User: The target is a putative acyl-CoA-binding protein from Hypsibius exemplaris: MSVEEQFKTSAEQVKKLKSSPSDTELLELYSLYKQATIGDVNTDRPGMLYLKEKAKWDAWNGRKGLGKEQAQELYVKKVKELVEKNGLA

The starting nanobody is: QVQLQESGGGLVQPGGSLRLSCAASGFTSIFASMNWVRQAPEKGLEWVSAIDNDNGKTYYKDSVKGRFTVSRDNAKNTLYLQMNSLKPEDAAQYYCAKWLEIPPLAFSYRGQGTQVTVSS

Structure prediction before any mutation:
């Protein structure tokens, strides 16, 4: 399977995790997904009153410069780790 | 990791009050909202109330506004639903649900529920 096919498979599989990921793990998945699908962050950093949106933006911004295929590979790896740790429903 | 357990249901007369509790691990995620949903016999699930973990903002279905109050105690990892002025139409199995959303990801975890019966 190509990296893009593996990425799409992982994106569907992660929805079926038996238990919820931690906030740190959610931000890792989110940031890699955004980098893999859009690329570098393309919005302004949210204001302080939007705590979770700032956390999401900061995580995505931390992936700046990572290529889309590289982000897909890291996303696939992270989902495999979470499936092993949390189980599938 | 996430376990949700409701309690506090029971039988009450119309106009009475009950306080439901939901014990939860993983309760404090900033990406979660804690929700009460209910299901009466032969009906689908009906959303009742929510509280966002990030900012504590509360939300209510119109039919329960002014009668129900959702709250949480983060130190005890417990969600509450104070139900006042109960009506027969409030009788249902009540579920605590954790809705975790960080698009494109969305997760929903639900407990076993607690029964609320309203009868004269």
């Amino acid at each position: 399977m190509s990296v893009e096919e593996q990425f799409k498979t992982s994106a569907e599989q992660v929805k079926k995790l038996k238990s919820s990921p931690s906030d740190t793990e959610l931000l890792e998945l989110y940031s890699l997904y955004k980098q893999a699908t859009i690329g570098d962050v393309n919005t302004d950093r949210p204001g302080m009153l939007y705590l979770k949106e700032k956390a999401k933006w900061d995580a995505w911004n931390g992936r700046k410069g990572l290529g889309k295929e590289q982000a897909q590979e890291l996303y696939v790896k992270k989902v495999k780790e979470l499936v092993e740790k949390n189980g599938l429903a | 990791q996430v376990q949700l357990q409701e309690s506090g249901g029971g039988l009450v007369q119309p106009g009475g009050s009950l306080r439901l509790s939901c014990a939860a691990s993983g309760f404090t995620s900033i990406f979660a909202s804690m929700n009460w949903v209910r299901q009466a016999p032969e009906k689908g699930l009906e959303w009742v109330s929510a509280i966002d973990n990030d900012n504590g903002k509360t939300y209510y279905k119109d039919s329960v506004k002014g009668r129900f109050t959702v709250s949480r105690d983060n130190a005890k990892n417990t969600l509450y639903l104070q139900m006042n002025s109960l009506k027969p139409e409030d009788a249902a199995q009540y579920y605590c649900a954790k809705w975790l959303e960080i698009p494109p990801l969305a997760f929903s975890y639900r407990g076993q529920g607690t029964q609320v019966t309203v009868s004269s």

Where do they meet?

Model: The site covers target helices carrying D23, L26, Y30 and K52, plus the loop from L17 to P21. The binder contributes mainly CDR1 (S29 to F31) and CDR3 (K98 to Y109), numbered sequentially along the chain. All structures and binding changes here are computed, not measured. Each step makes replacements in the best binder so far, the current lead.

User: Tell me plainly whether P104E/F107L helps or harms binding.

Model: Neither, really, in the prediction. E104 adds a salt bridge to target K34 and L107 reaches target V14, but binder F31 and I102 lose target L26, perhaps cancelling the benefit.

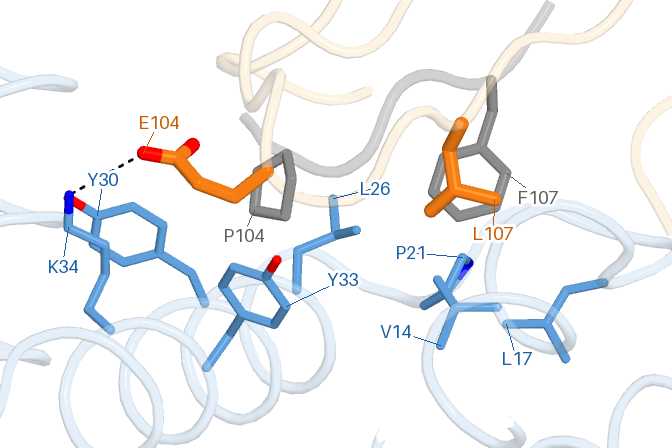
P104E/F107L near target V14, Y33 and K34, with old side chains gray, new ones orange and target residues blue. Here and below, any dashes link polar atoms that lie close in one sampled model; only those that persist from model to model count as bonds in the text.

User: Does F31Y/F107W outperform the current lead?

Model: No, it is predicted to underperform badly. Binder F31 normally nestles among target D23, L26, L27, K52 and K56, where an added hydroxyl may fit poorly. The variant cannot be placed reliably, however, and either replacement could be responsible.

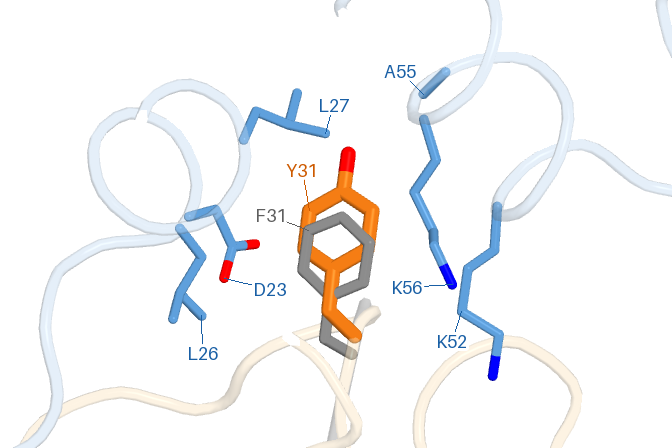
F31Y near target D23, L26, L27 and K56.

User: Say we engineer in Y109A. Gain, loss, or no real change?

Model: A predicted loss. Alanine gives up the tyrosine's packing against target S19 and S20 and its hydrogen bond to the S20 backbone. The binder shifts, suggesting that the tyrosine anchors it.

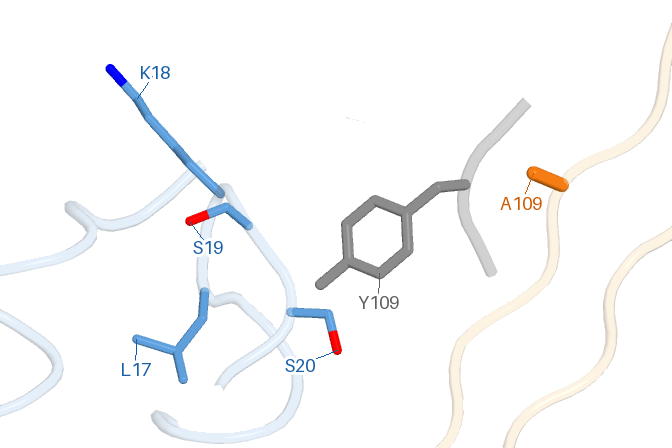
Y109A beside target L17 to S20.

User: Would you keep F31A/P104F/L105M or drop it?

Model: Drop it; modelled binding suffers greatly. Removing the binder's F31 ring plausibly leaves a hollow, but with three replacements and no trustworthy structure, the cause stays open.

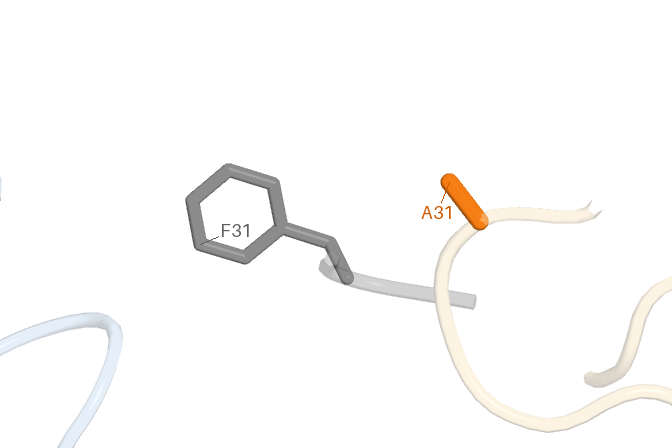
F31A, with the old binder laid onto the new pose.

User: I'm planning to introduce L100I/P104E/L105I. What happens to binding?

Model: Predicted binding decreases sharply. The original residues touch target L26, Y33 and L29, respectively, but the variant's placement is too uncertain for contacts to explain the drop.

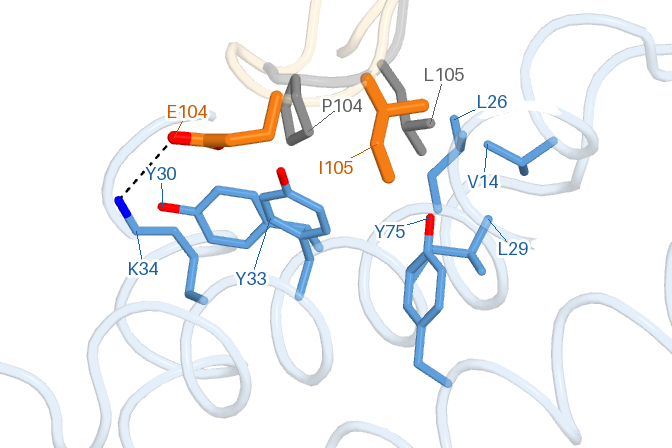
P104E/L105I near target L29, Y33 and K34.

User: Does L100I/P104D/F107L strengthen binding?

Model: No, computed binding gets weaker. I100 keeps target L26 and D104 pairs with target K34, but L107 lacks the old ring's contact with target P21, and binder I102 loses target K56. Lost packing may outweigh the charge pairing.

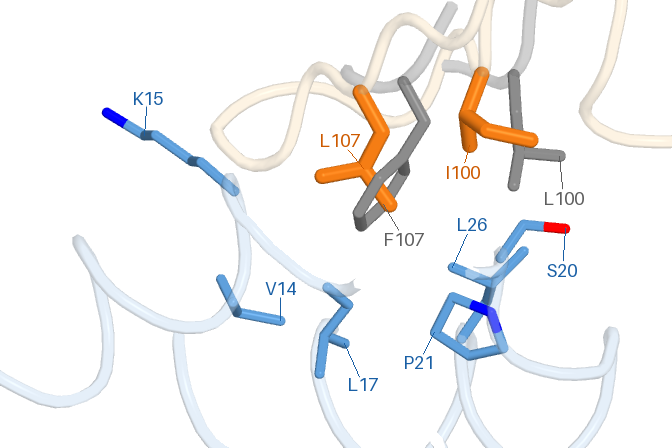
L100I/F107L near target K15, P21 and L26.

User: Does P103G help or harm?

Model: Neither, by the prediction. Proline and glycine both only graze target Y30 and K56, so little packing seems to be at stake.

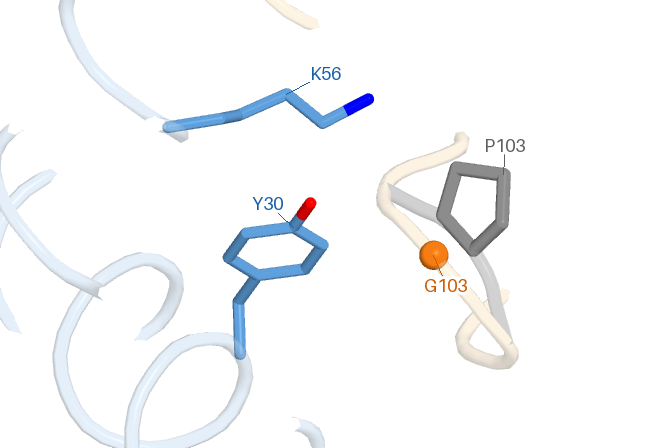
P103G near target Y30 and K56.

User: Does I102W/P104W outperform the current lead?

Model: No, its predicted binding is far poorer. Binder I102 fits among target L26, Y30 and K56, and P104 rests on target Y33. Two tryptophans may overcrowd that surface, though no dependable structure shows it.

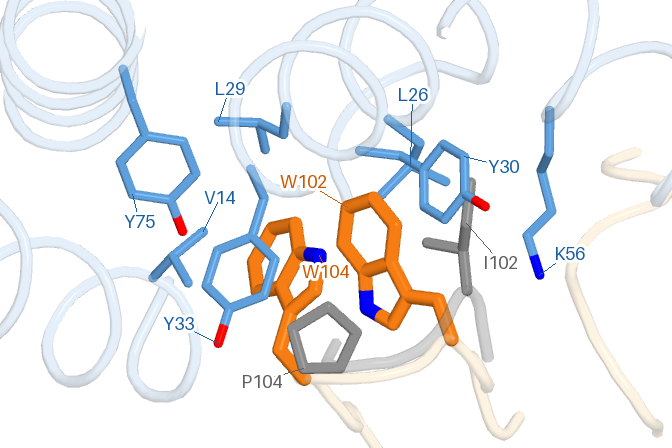
I102W/P104W near target L26, Y30 and Y33.

User: Suppose the next step is I30L/A32S/L105I. Gain, loss, or no real change?

Model: No real change is predicted. L30 keeps the backbone hydrogen bond to target D23, position 32 still makes no lasting contact, and I105 trades target L29 for V14.

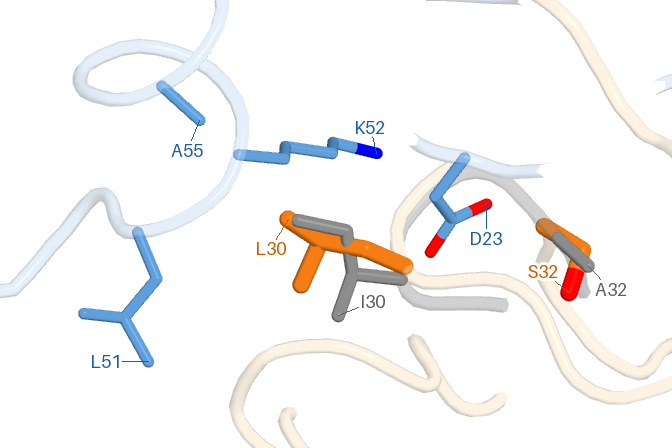
I30L/A32S near target D23 and K52.

User: Would you keep I30M/P103V?

Model: Drop it; expected binding suffers slightly. The longer M30 reaches target L51, while V103 stays peripheral. Binder F107 loses target P21 and Y109 loses its hydrogen bond to target S20, which may explain the cost.

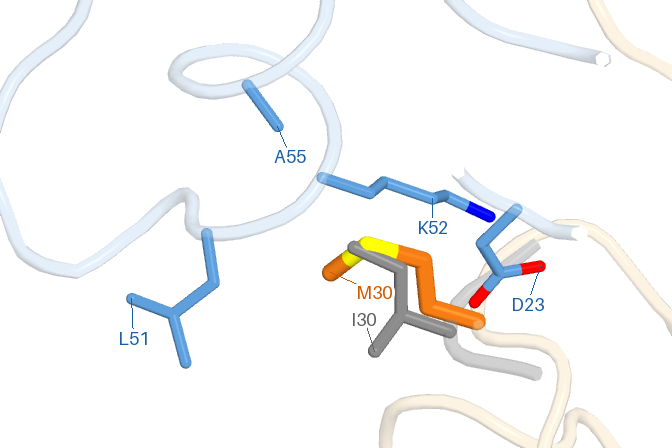
I30M near target D23, L51 and K52.

User: What happens if I introduce L100I/L105I/F107L?

Model: Predicted binding increases, and this becomes the current lead. I100 adds target S20, I105 spans the hydrophobic target residues V14, L26 and L29, and L107 lies along target K15 to L17. Binder Y109 also gains a hydrogen bond to the target's L17 backbone. Each replacement appears in earlier steps that bring no gain, so the combination probably matters.

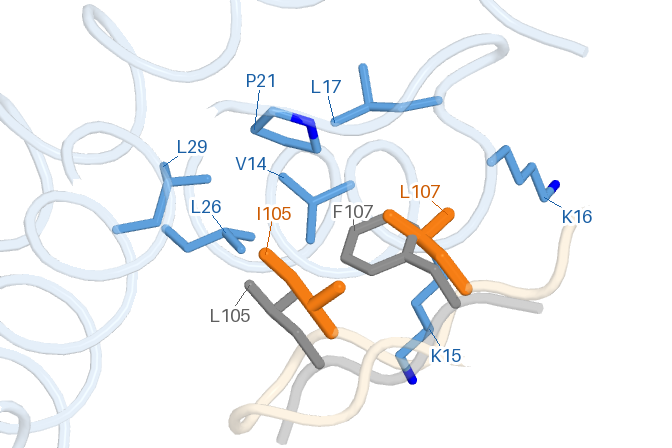
L105I/F107L near target V14, K15, L17 and L29.

User: Does P103G strengthen binding in this background?

Model: Yes, slightly, in the prediction, so it is carried forward. Glycine gives up the packing that proline now makes against target Y30, and binder I100 loses target S20. The contacts don't explain the gain; extra loop flexibility might.

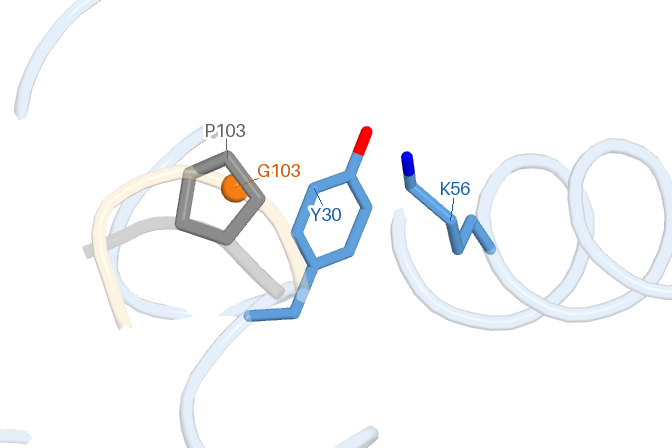
P103G beside target Y30 and K56.

User: Plainly, does Y109S help or harm?

Model: It harms predicted binding severely. The tyrosine lies against target K18, S19 and S20 and hydrogen-bonds to the backbone of L17, S19 and S20. Serine keeps none of this, presumably because its hydroxyl cannot reach.

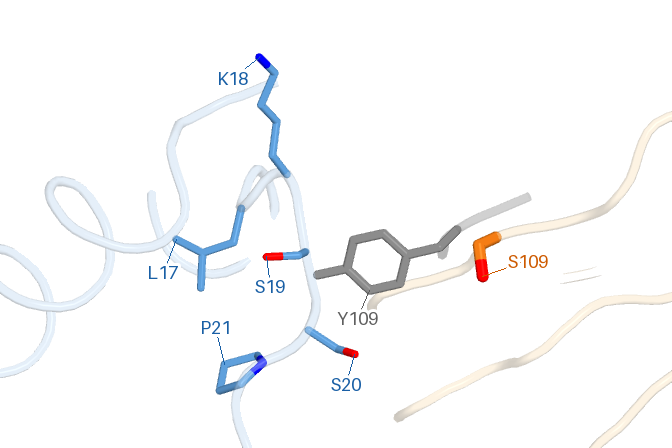
Y109S beside target L17 to P21.

User: Does P104E/I105L outperform the current lead?

Model: Yes, by a slight predicted margin, and both are carried forward. E104 only brushes target Y33, the restored L105 trades target L26 and L29 for K15 while keeping V14, and binder L107 gains target P21. Neither replacement can be credited alone.

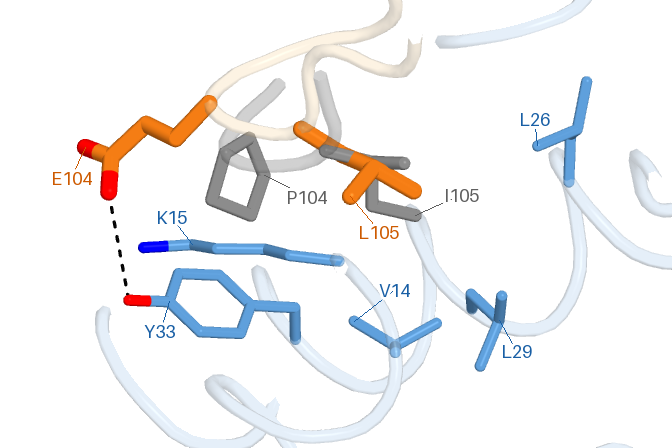
P104E/I105L near target V14, K15 and Y33.

User: Say we put in L107W. Gain, loss, or no real change?

Model: A computed loss. Tryptophan reaches target V14 and L26 but leaves P21, while binder L105 loses target V14 and K15. The large ring seems to displace its neighbor.

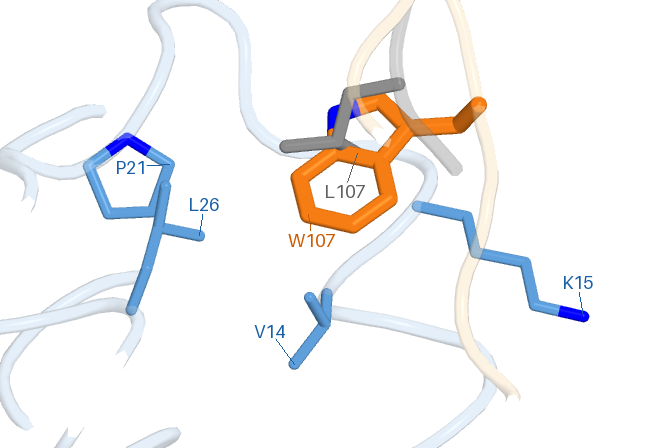
L107W near target V14, K15, P21 and L26.

User: Would you keep L107I or drop it?

Model: Either way; predicted binding hardly shifts, so the current lead stays. The similarly sized isoleucine holds target K15 but loses P21, perhaps offset by a salt bridge from binder E104 to target K34.

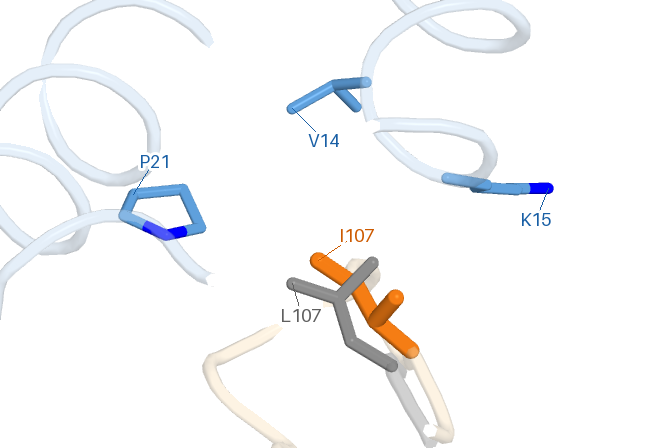
L107I near target V14, K15 and P21.

User: I'm considering S29R/F31Q/E104F. What happens to binding?

Model: It is predicted to fall steeply. The replacements remove a serine that hydrogen-bonds to target D23 and a ring that lies against target L26 and L27. Either could matter, as could F104, but no reliable complex emerges to separate them.

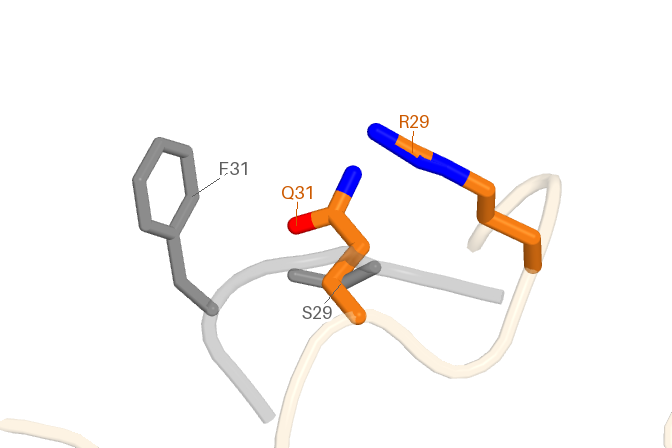
S29R/F31Q, with the old binder laid onto the new pose.

User: Does D54Y/E104D/L105I strengthen binding?

Model: No, modelled binding weakens. In CDR2, Y54 gains a hydrogen bond to the target's L51 backbone but forfeits the salt bridge to K52. D104 touches target Y33, I105 regains target L26 and L29, and binder L107 loses target P21. The missing charge pair is one possible cause.

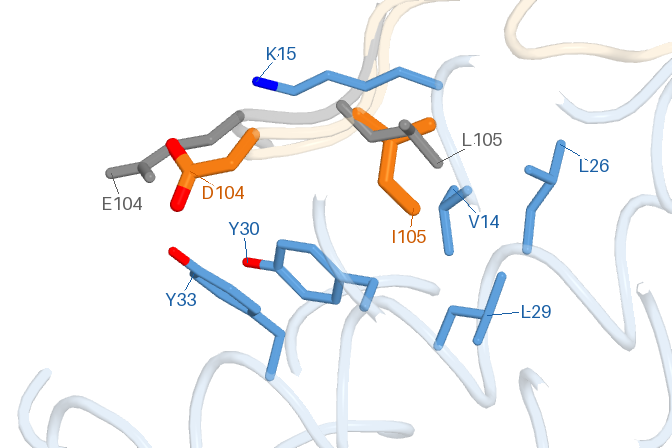
E104D/L105I near target V14, L29 and Y33.

User: Does Y109W help or harm?

Model: It harms predicted binding. Tryptophan still covers target K18 to S20, but a backbone hydrogen bond moves from S19 to K18, and binder L105 loses target V14 and K15. The extra bulk may unsettle CDR3.

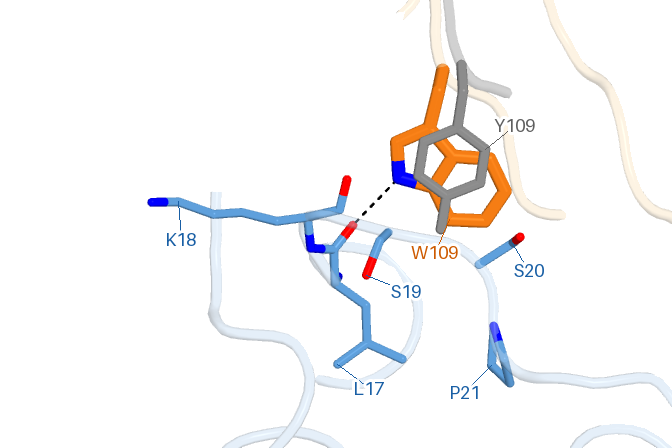
Y109W beside target L17, K18, S19 and S20.

User: Which design comes out best, and what does this target want?

Model: The best carries L100I/P103G/P104E/F107L and is predicted to bind far better than the start: QVQLQESGGGLVQPGGSLRLSCAASGFTSIFASMNWVRQAPEKGLEWVSAIDNDNGKTYYKDSVKGRFTVSRDNAKNTLYLQMNSLKPEDAAQYYCAKWIEIGELALSYRGQGTQVTVSS

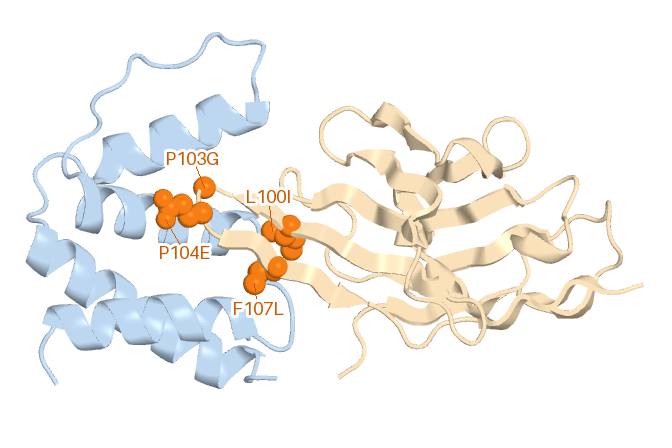
The final complex, with the target pale blue, the binder pale orange and side chains that differ from the start as orange spheres.

The predictions most clearly favor tyrosine at binder position 109, packing along the target's L17 to S20 loop and hydrogen-bonding to its backbone. Alanine, serine and tryptophan each do worse.

Against the target helices, they favor hydrophobic binder residues F31 and I102 around target L26, L27 and K56, although neither is ever replaced alone. Polar contacts surround this patch: binder S29 and the I30 backbone meet target D23, binder D54 pairs with target K52, and binder K98 meets target S20.

In CDR3, the predictions favor medium aliphatic side chains at 100, 105 and 107, chosen together, to cover target V14, K15, P21 and L26. Binder G103 and E104 sit at the edge, and their value appears to depend on their neighbors. The things to avoid are tryptophan at 107, shrinking or enlarging Y109 and, less certainly, replacing F31 or putting large aromatics at 102 and 104.